# A nanobody against a Micromonospora acyl carrier protein

The target is an acyl carrier protein from Micromonospora. The site combines helical surface with neighbouring loops, and mixes hydrophobic side chains with polar and charged ones.

Target sequence: MPEHPTHPLLTVANFVEVFETCYRSVTRIDRSVAPTDRLQDLRIDSLHLMEILVALEEHYRIRLVDNEEVARVESVSELHHLVAQQLDERAEAA

Starting nanobody (VHH): QVQLVETGGGLVQPGGSLRLSCTASGFKRPIYFWTWYRQAPGKQRELVAVINVAKDETNYTDSVRGRFTISRDNTKNMVYLQMNSLKPEDTAVYYCNVNLSRSWGQGTQVTVSS

The two are predicted to dock like this:
């Protein structure tokens, strides 16, 4: 399978693995991340969020930041939902 | 086809101040993120400051916190960067962006030198 899947279904576990990699790279904090974690509790400010969003857009080859819901995101599970939604929309447009 | 025009750069001495401006046009969706980046010679472009409009939050990279202030004018689609207590390491071309668009302006050169 390709390492950058365009599947319409993105599991929570697969997303969390990618998110942890981006999170570690951006923040330099090495900790486990749960889907229910709030971004504030992970010490993610808006500057970290922008860098994580760039990394996620590059990994999944999608656009995220022109959406108010992304700018308001508060948890890892919410971000997973928004990424999955964009992957589904990209697959349907193809 | 976002279009971005940066102005306000120049040559200043250490400890001086500059105010950068950016006009954005051609965007199809509301602006939720305003950003400033900079790129020094031989370095990668780095994020300096952000406004998250949806959360009414600002934040800065550590090297500029307390010296730089990002602000915006809602009625003119403009973002500003007030730069105080400038240091030689702030020398760079400064770029704005909106919603992490793939379009970039020409930037505005800031040079801090005695």
């Amino acid at each position: 399978m390709p390492e950058h899947p365009t599947h319409p279904l993105l599991t929570v576990a697969n997303f969390v693995e990618v998110f942890e990699t981006c999170y570690r790279s951006v923040t330099r904090i090495d900790r486990s991340v749960a889907p229910t974690d709030r971004l504030q509790d992970l010490r993610i400010d808006s500057l970290h969020l922008m860098e994580i969003l760039v990394a996620l857009e590059e990994h999944y080859r999608i656009r995220l930041v022109d959406n108010e819901e992304v700018a308001r995101v508060e948890s890892v599970s919410e971000l997973h939902h928004l990424v999955a939604q964009q992957l589904d929309e990209r697959a349907e447009a193809a | 086809q976002v279009q971005l025009v940066e102005t306000g750069g120049g040559l200043v001495q250490p400890g001086g101040s500059l105010r950068l401006s950016c006009t954005a046009s051609g965007f199809k969706r509301p602006i939720y993120f305003w950003t400033w980046y900079r790129q020094a010679p031989g370095k990668q472009r780095e994020l300096v400051a952000v406004i998250n409009v949806a959360k009414d939050e600002t934040n800065y990279t550590d090297s500029v916190r307390g010296r730089f202030t990002i602000s915006r004018d809602n009625t003119k689609n403009m973002v500003y960067l007030q730069m105080n207590s400038l240091k030689p390491e702030d020398t760079a071309v400064y770029y704005c962006n909106v919603n992490l668009s793939r379009s970039w302006g020409q930037g505005t050169q800031v040079t801090v030198s005695s």

All structures and outcomes here are computed, and none has been checked by experiment. Numbering is sequential along each chain, not an antibody scheme. Substitutions are always in the nanobody, and each variant is built on and compared with the current lead, initially the starting design.

## The hydrophobic patch and its edges

What do F33R and E57D do together? Phe33 in CDR1 rests on the target's Met50, Leu53, Val65 and Ala71, while Glu57 in CDR2 hydrogen-bonds to target Ser46. The variant is expected to be a much weaker binder, and no reliable pose emerges. A charge among hydrophobic side chains and a shorter reach toward the serine could each be responsible.

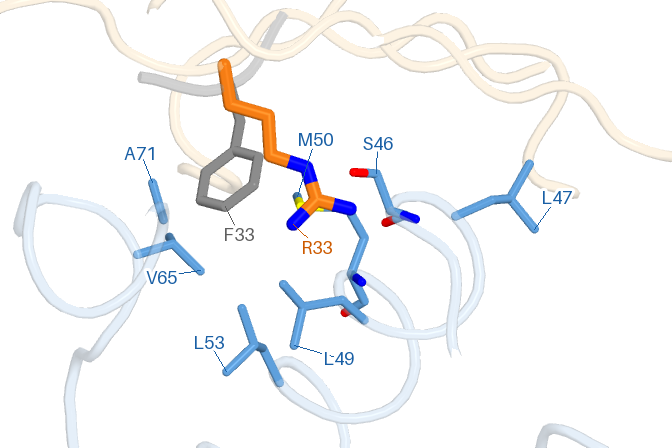
F33R, overlaid on the earlier pose near target Met50, Leu53, Val65 and Ala71, with the old side chain gray, the new one orange and target residues blue. Throughout, dashed lines are the polar contacts of just the one model drawn; the text counts only contacts that most of the models share.

How does N99S fare? Asn99 in CDR3 lies against the target's Val65 and Asp66. Predicted binding hardly moves, so the lead stays. Serine keeps only the Val65 contact, and the nanobody's Asn52 gains a hydrogen bond to target Ser46. The asparagine side chain seems dispensable.

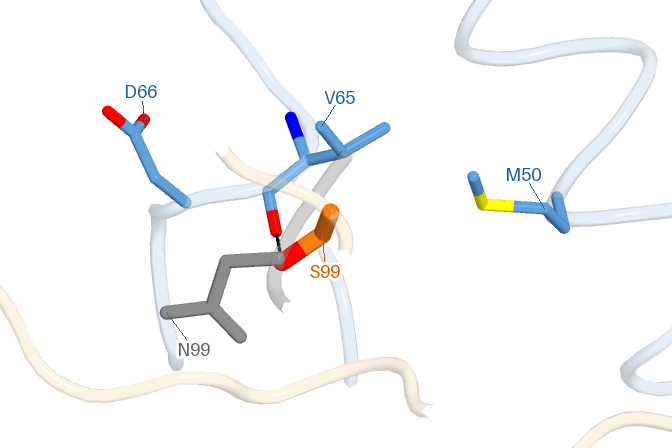
N99S beside target Met50, Val65 and Asp66.

What happens when R29S accompanies N99L? Arg29 in CDR1 forms a salt bridge with target Asp66, which Asn99 also touches. A weaker binder is expected. Ser29 makes no lasting contact, and Leu99 meets the target's Asp66, Val70 and Ala71. The nanobody's Phe33 slips off target Leu53 and Val65, which may contribute, though this pair alone cannot show which substitution matters.

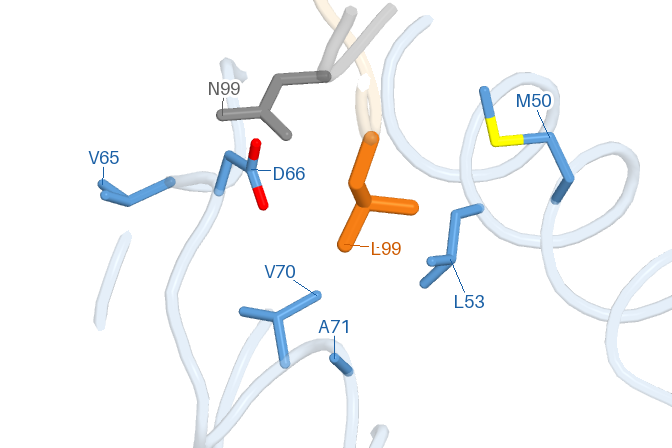
N99L among target Val65, Asp66, Val70 and Ala71.

And V50P with R102G? Val50 in CDR2 covers the target's Ser46, Leu47 and Met50; Arg102 in CDR3 sits near the like charge of target Arg63. This variant is expected to bind far more weakly and cannot be placed with confidence. Proline may distort the strand that carries it, outweighing any relief of repulsion, but the glycine could also be at fault.

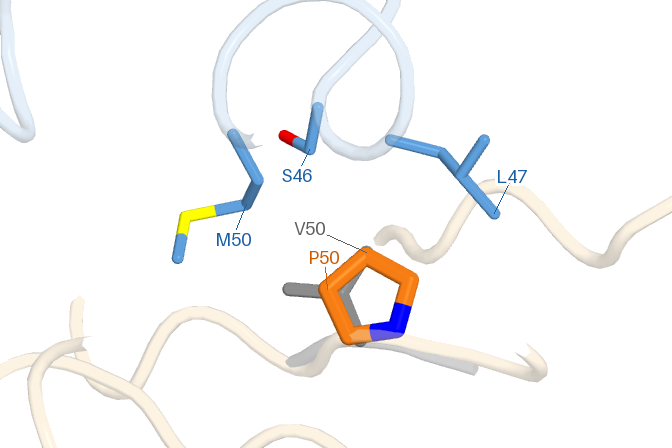
V50P, overlaid on the earlier pose, with target Ser46, Leu47 and Met50.

What does N99Y bring? It puts an aromatic ring where asparagine meets target Val65 and Asp66. The variant is expected to bind about as well as the current lead and is not kept. Tyrosine reaches the target's Met50, Val54 and Val65, while the nanobody's Leu100 lets go of Val65, so the packing may simply be redistributed.

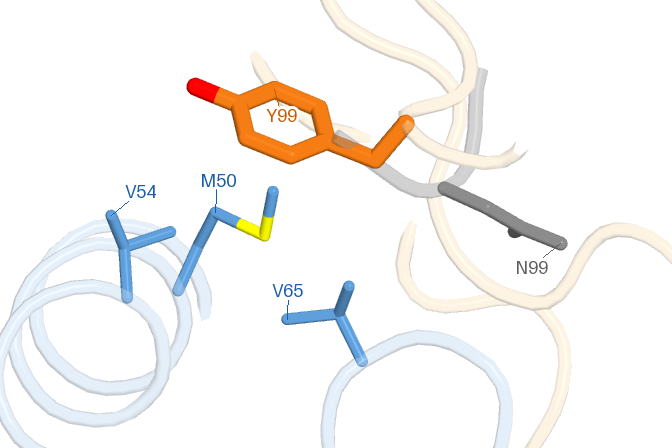
N99Y near target Met50, Val54 and Val65, with the old binder overlaid on the new pose.

## The CDR1 aromatics and the flanks of CDR2

How do Y32W and F33Y work as a pair? Tyr32 lies along the target's Asp66, Asn67 and Glu68, and Phe33 occupies the hydrophobic patch. The result is expected to be a weaker binder. Trp32 keeps the same partners, whereas Tyr33 loses target Leu53. A hydroxyl may suit that nonpolar spot poorly, although neither substitution is tested alone.

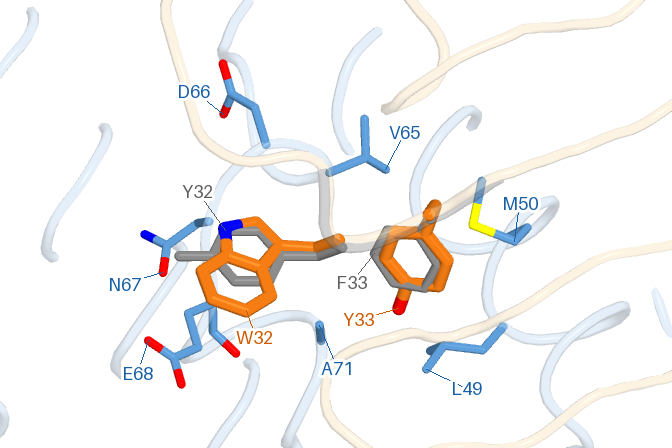
Y32W and F33Y with target Met50, Val65, Asp66, Asn67, Glu68 and Ala71.

What is the effect of N59F? Asn59 in CDR2 touches and hydrogen-bonds to target Asp45. Expected binding falls sharply. Phenylalanine contacts the target's Asp45 and Ser46 without the hydrogen bond, and its large ring is probably awkward against this polar edge.

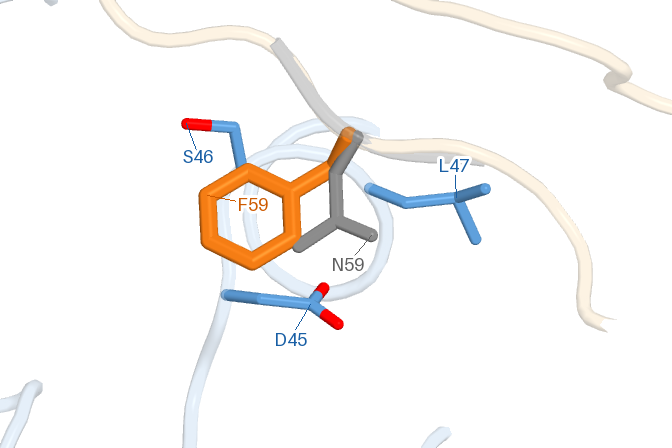
N59F next to target Asp45, Ser46 and Leu47.

Where does Y32D lead? It replaces the ring lying along target Asp66, Asn67 and Glu68 with a small acid. Binding is predicted to stay about level, and the lead is unchanged. Asp32 touches only target Ala71. The nanobody's Arg29 gains a hydrogen bond to the backbone of target Val65, perhaps offsetting losses at nanobody positions 33, 54 and 99.

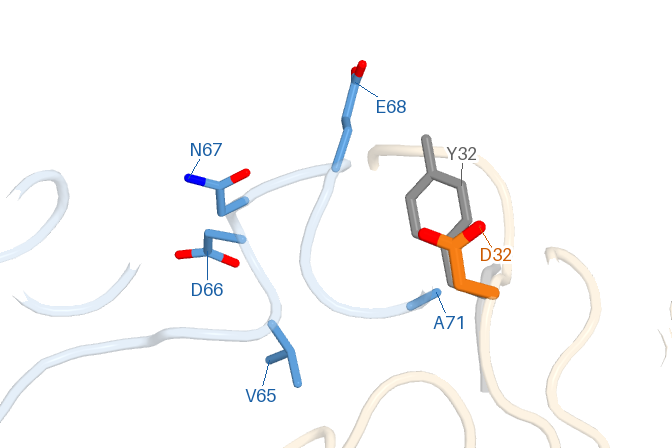
Y32D with target Asp66, Asn67, Glu68 and Ala71.

## Around the target's Ala71 and Arg72

What comes of combining A54Q with N99Y? Ala54 in CDR2 sits against target Ala71 and Arg72, its backbone hydrogen-bonded to the latter; Asn99 touches target Val65 and Asp66. A far weaker binder is expected. Gln54 hydrogen-bonds to target Glu68 but leaves Arg72, and Tyr99 touches only Asp66. Since N99Y alone is neutral, glutamine is the likelier cause.

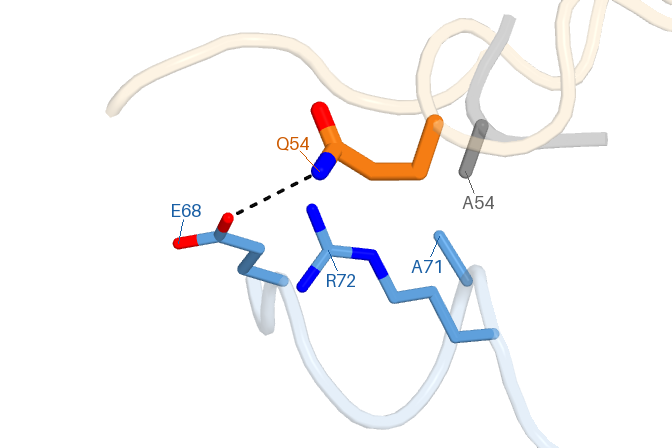
A54Q beside target Glu68, Ala71 and Arg72.

What about F33W with A54V? These enlarge the ring on target Met50, Leu53, Val65 and Ala71 and the small side chain against target Ala71 and Arg72. The variant is expected to be a stronger binder and becomes the current lead. Trp33 spans the target's Ser46, Leu49, Met50, Val65 and Ala71. Val54 adds target Glu68, though the backbone hydrogen bond goes, and the nanobody's Asn52 now bonds to target Ser46. Fuller nonpolar packing is a plausible reason, but the credit cannot be divided.

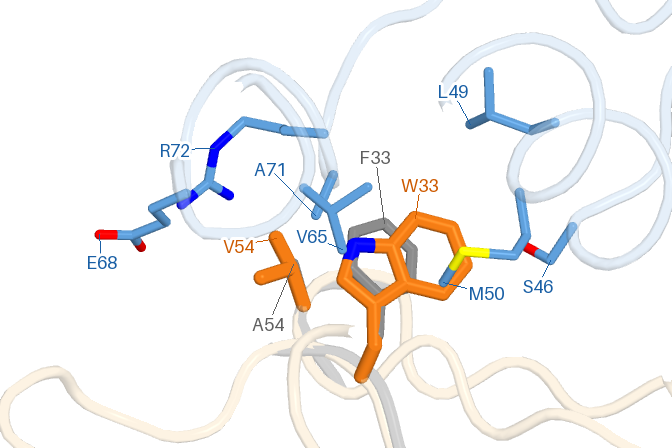
F33W and A54V against target Ser46, Leu49, Met50, Val65, Glu68, Ala71 and Arg72.

How does N99L behave by itself? In the new lead, Asn99 touches just target Asp66. The variant is expected to be a much weaker binder. Leucine turns to target Met50, and the bond from the nanobody's Asn52 to target Ser46 disappears. The interface may have shifted, but the contacts do not explain why leucine costs so much where serine and tyrosine were tolerated earlier.

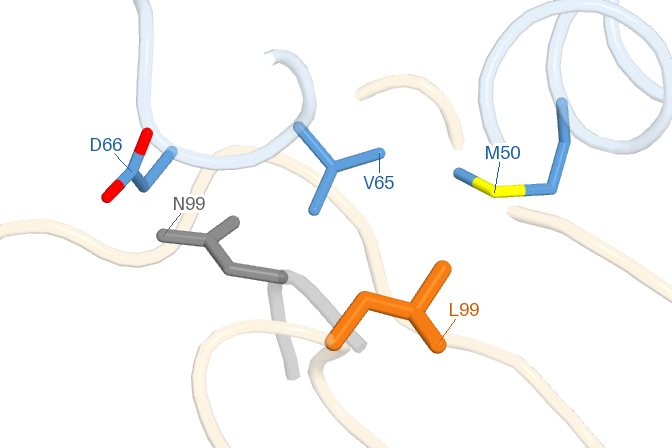
N99L with target Met50, Val65 and Asp66.

What follows from the charge reversal K55D? Lys55 in CDR2 lies along target Arg72 and hydrogen-bonds to the backbone of target Val73. Predicted binding is far weaker, with no dependable pose. Although an acid near arginine looks attractive, aspartate is short and cannot donate that hydrogen bond, so lysine's reach and amino group probably matter more.

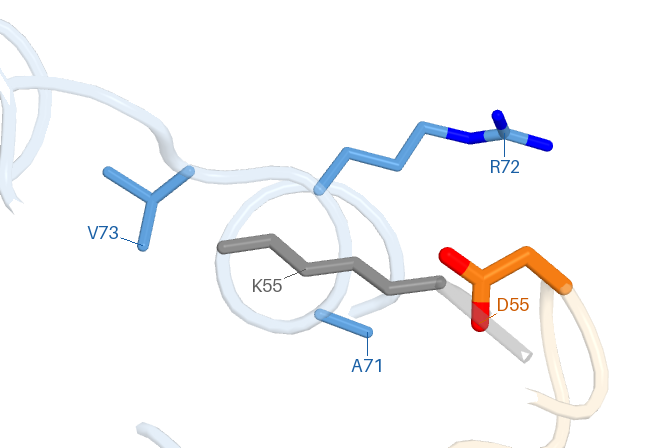
K55D near target Ala71, Arg72 and Val73.

## The two ends of the site

How does N59P compare with the lead? It removes the asparagine that hydrogen-bonds to target Asp45. A stronger binder is expected, and this becomes the current lead. Proline nestles against the target's Asp45, Ser46 and Leu47, while the nanobody's Asn52 and Glu57 also close in on Ser46. Both proline and phenylalanine forfeit the hydrogen bond, so compact shape, and perhaps a stiffer backbone, likely makes the difference.

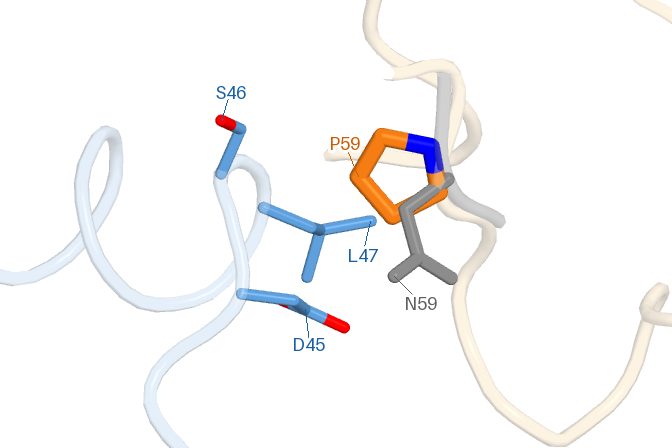
N59P beside target Asp45, Ser46 and Leu47.

What does R29S do alone? It takes away the salt bridge to target Asp66. The variant is expected to bind much like the current lead, which stays. Ser29 has no stable partner, and the nanobody's Leu100 loses target Val65. The bridge apparently adds little, which points toward leucine as the problem in the earlier R29S and N99L pair.

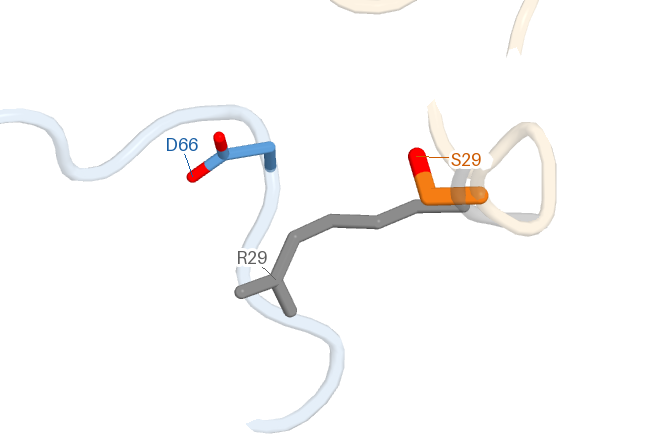
R29S with target Asp66.

And V54Q? The nanobody's Val54 rests on target Ala71 and Arg72. This is expected to be a far weaker binder. Glutamine keeps both partners and adds a hydrogen bond to target Glu68, so the contacts alone do not explain the drop. Together with A54Q, it suggests that a long polar side chain fits this spot poorly.

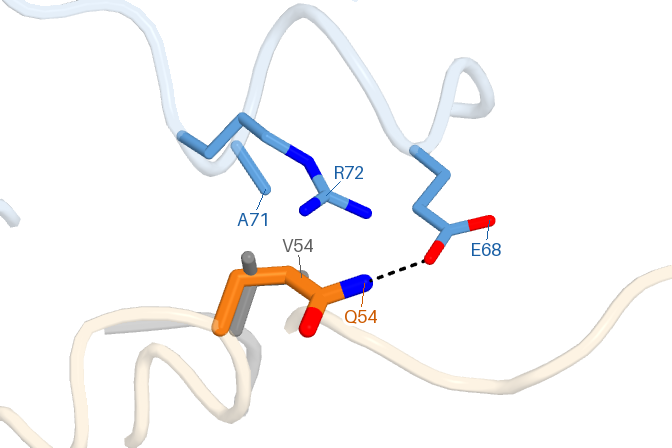
V54Q against target Glu68, Ala71 and Arg72.

## CDR3 and CDR1 along the target's loop

What do N99F and L100I change? In the current lead, both nanobody residues hydrogen-bond through their backbone to target Arg63, with Asn99 touching target Asp66 and Leu100 target Val65. Expected binding is essentially unchanged, and the pair is not adopted. Phe99 meets the target's Leu64, Val65, Asp66 and Val70, and Ile100 its Leu53, Val54, Glu57 and Leu64. The nanobody's Arg102 gains a salt bridge to target Glu57. However, the Arg63 bonds go, as does a bond from the nanobody's Trp33 to the target Val65 backbone, so gains and losses may cancel.

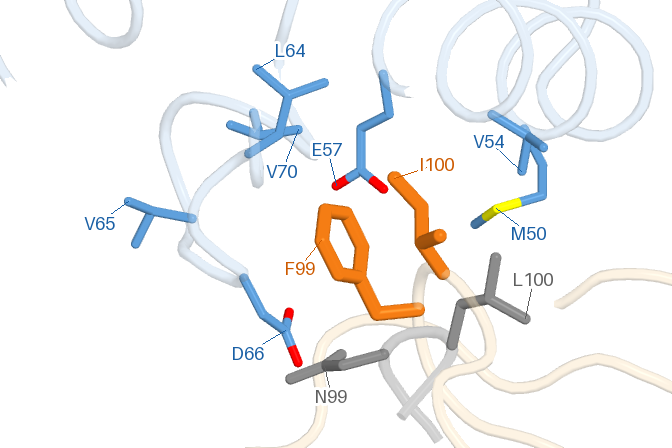
N99F and L100I among target Val54, Glu57, Leu64, Val65, Asp66 and Val70.

How does Y32R turn out? It puts a positive charge where tyrosine lies along target Asp66, Asn67 and Glu68. The variant is expected to be a weaker binder. Arg32 forms a salt bridge with Glu68, but the nanobody's Trp33 loses target Ser46 and Val65, including the backbone hydrogen bond. Because Y32D was tolerated, disturbance of the neighbouring tryptophan is a likelier cause than loss of the ring.

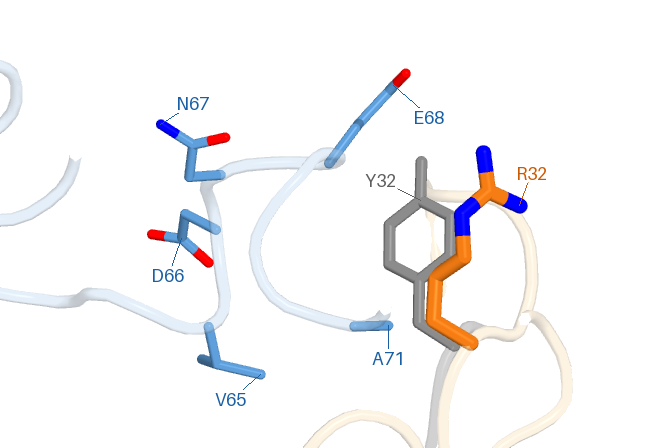
Y32R with target Val65, Asp66, Asn67 and Glu68.

## What this target wants from a binder

The best design carries F33W, A54V and N59P. It has a confidently predicted interface and is expected to be a much stronger binder than the start.

Final nanobody: QVQLVETGGGLVQPGGSLRLSCTASGFKRPIYWWTWYRQAPGKQRELVAVINVVKDETPYTDSVRGRFTISRDNTKNMVYLQMNSLKPEDTAVYYCNVNLSRSWGQGTQVTVSS

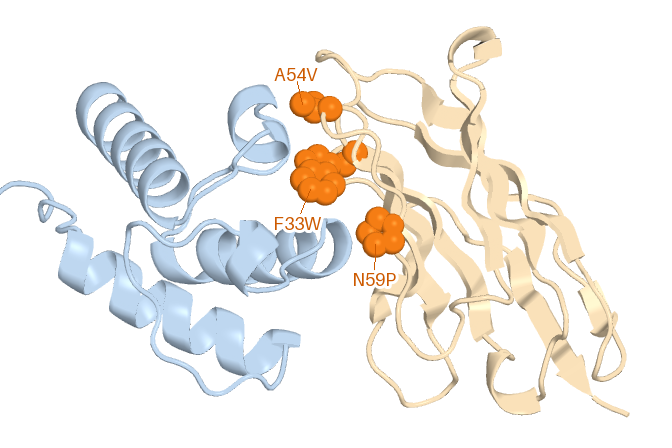
The final complex, with the target pale blue, the nanobody pale orange and the side chains that differ from the start as orange spheres.

The predictions favor a large aromatic at nanobody position 33, where tryptophan covers the target's Leu49, Met50, Leu53, Val65 and Ala71 and hydrogen-bonds to the Val65 backbone. They favor compact nonpolar residues on the flanks: valine at 54 against target Ala71 and Arg72, and proline at 59 against target Asp45, Ser46 and Leu47. The tryptophan and valine are supported only as a pair.

Nanobody Lys55 appears worth keeping for its reach to the target Val73 backbone. The nanobody's Leu47 and Val50 pack around target Leu47, and its Asn52 and Glu57 hydrogen-bond to target Ser46, though none is tested alone. Nanobody positions 29, 32 and 99 allow some variation without predicted gain.

The predictions disfavor arginine at 32, glutamine at 54, aspartate at 55, phenylalanine at 59 and leucine at 99, along with the pairs F33R with E57D, V50P with R102G, and Y32W with F33Y. Overall, they reward close nonpolar fit more than an added salt bridge or hydrogen bond at the rim.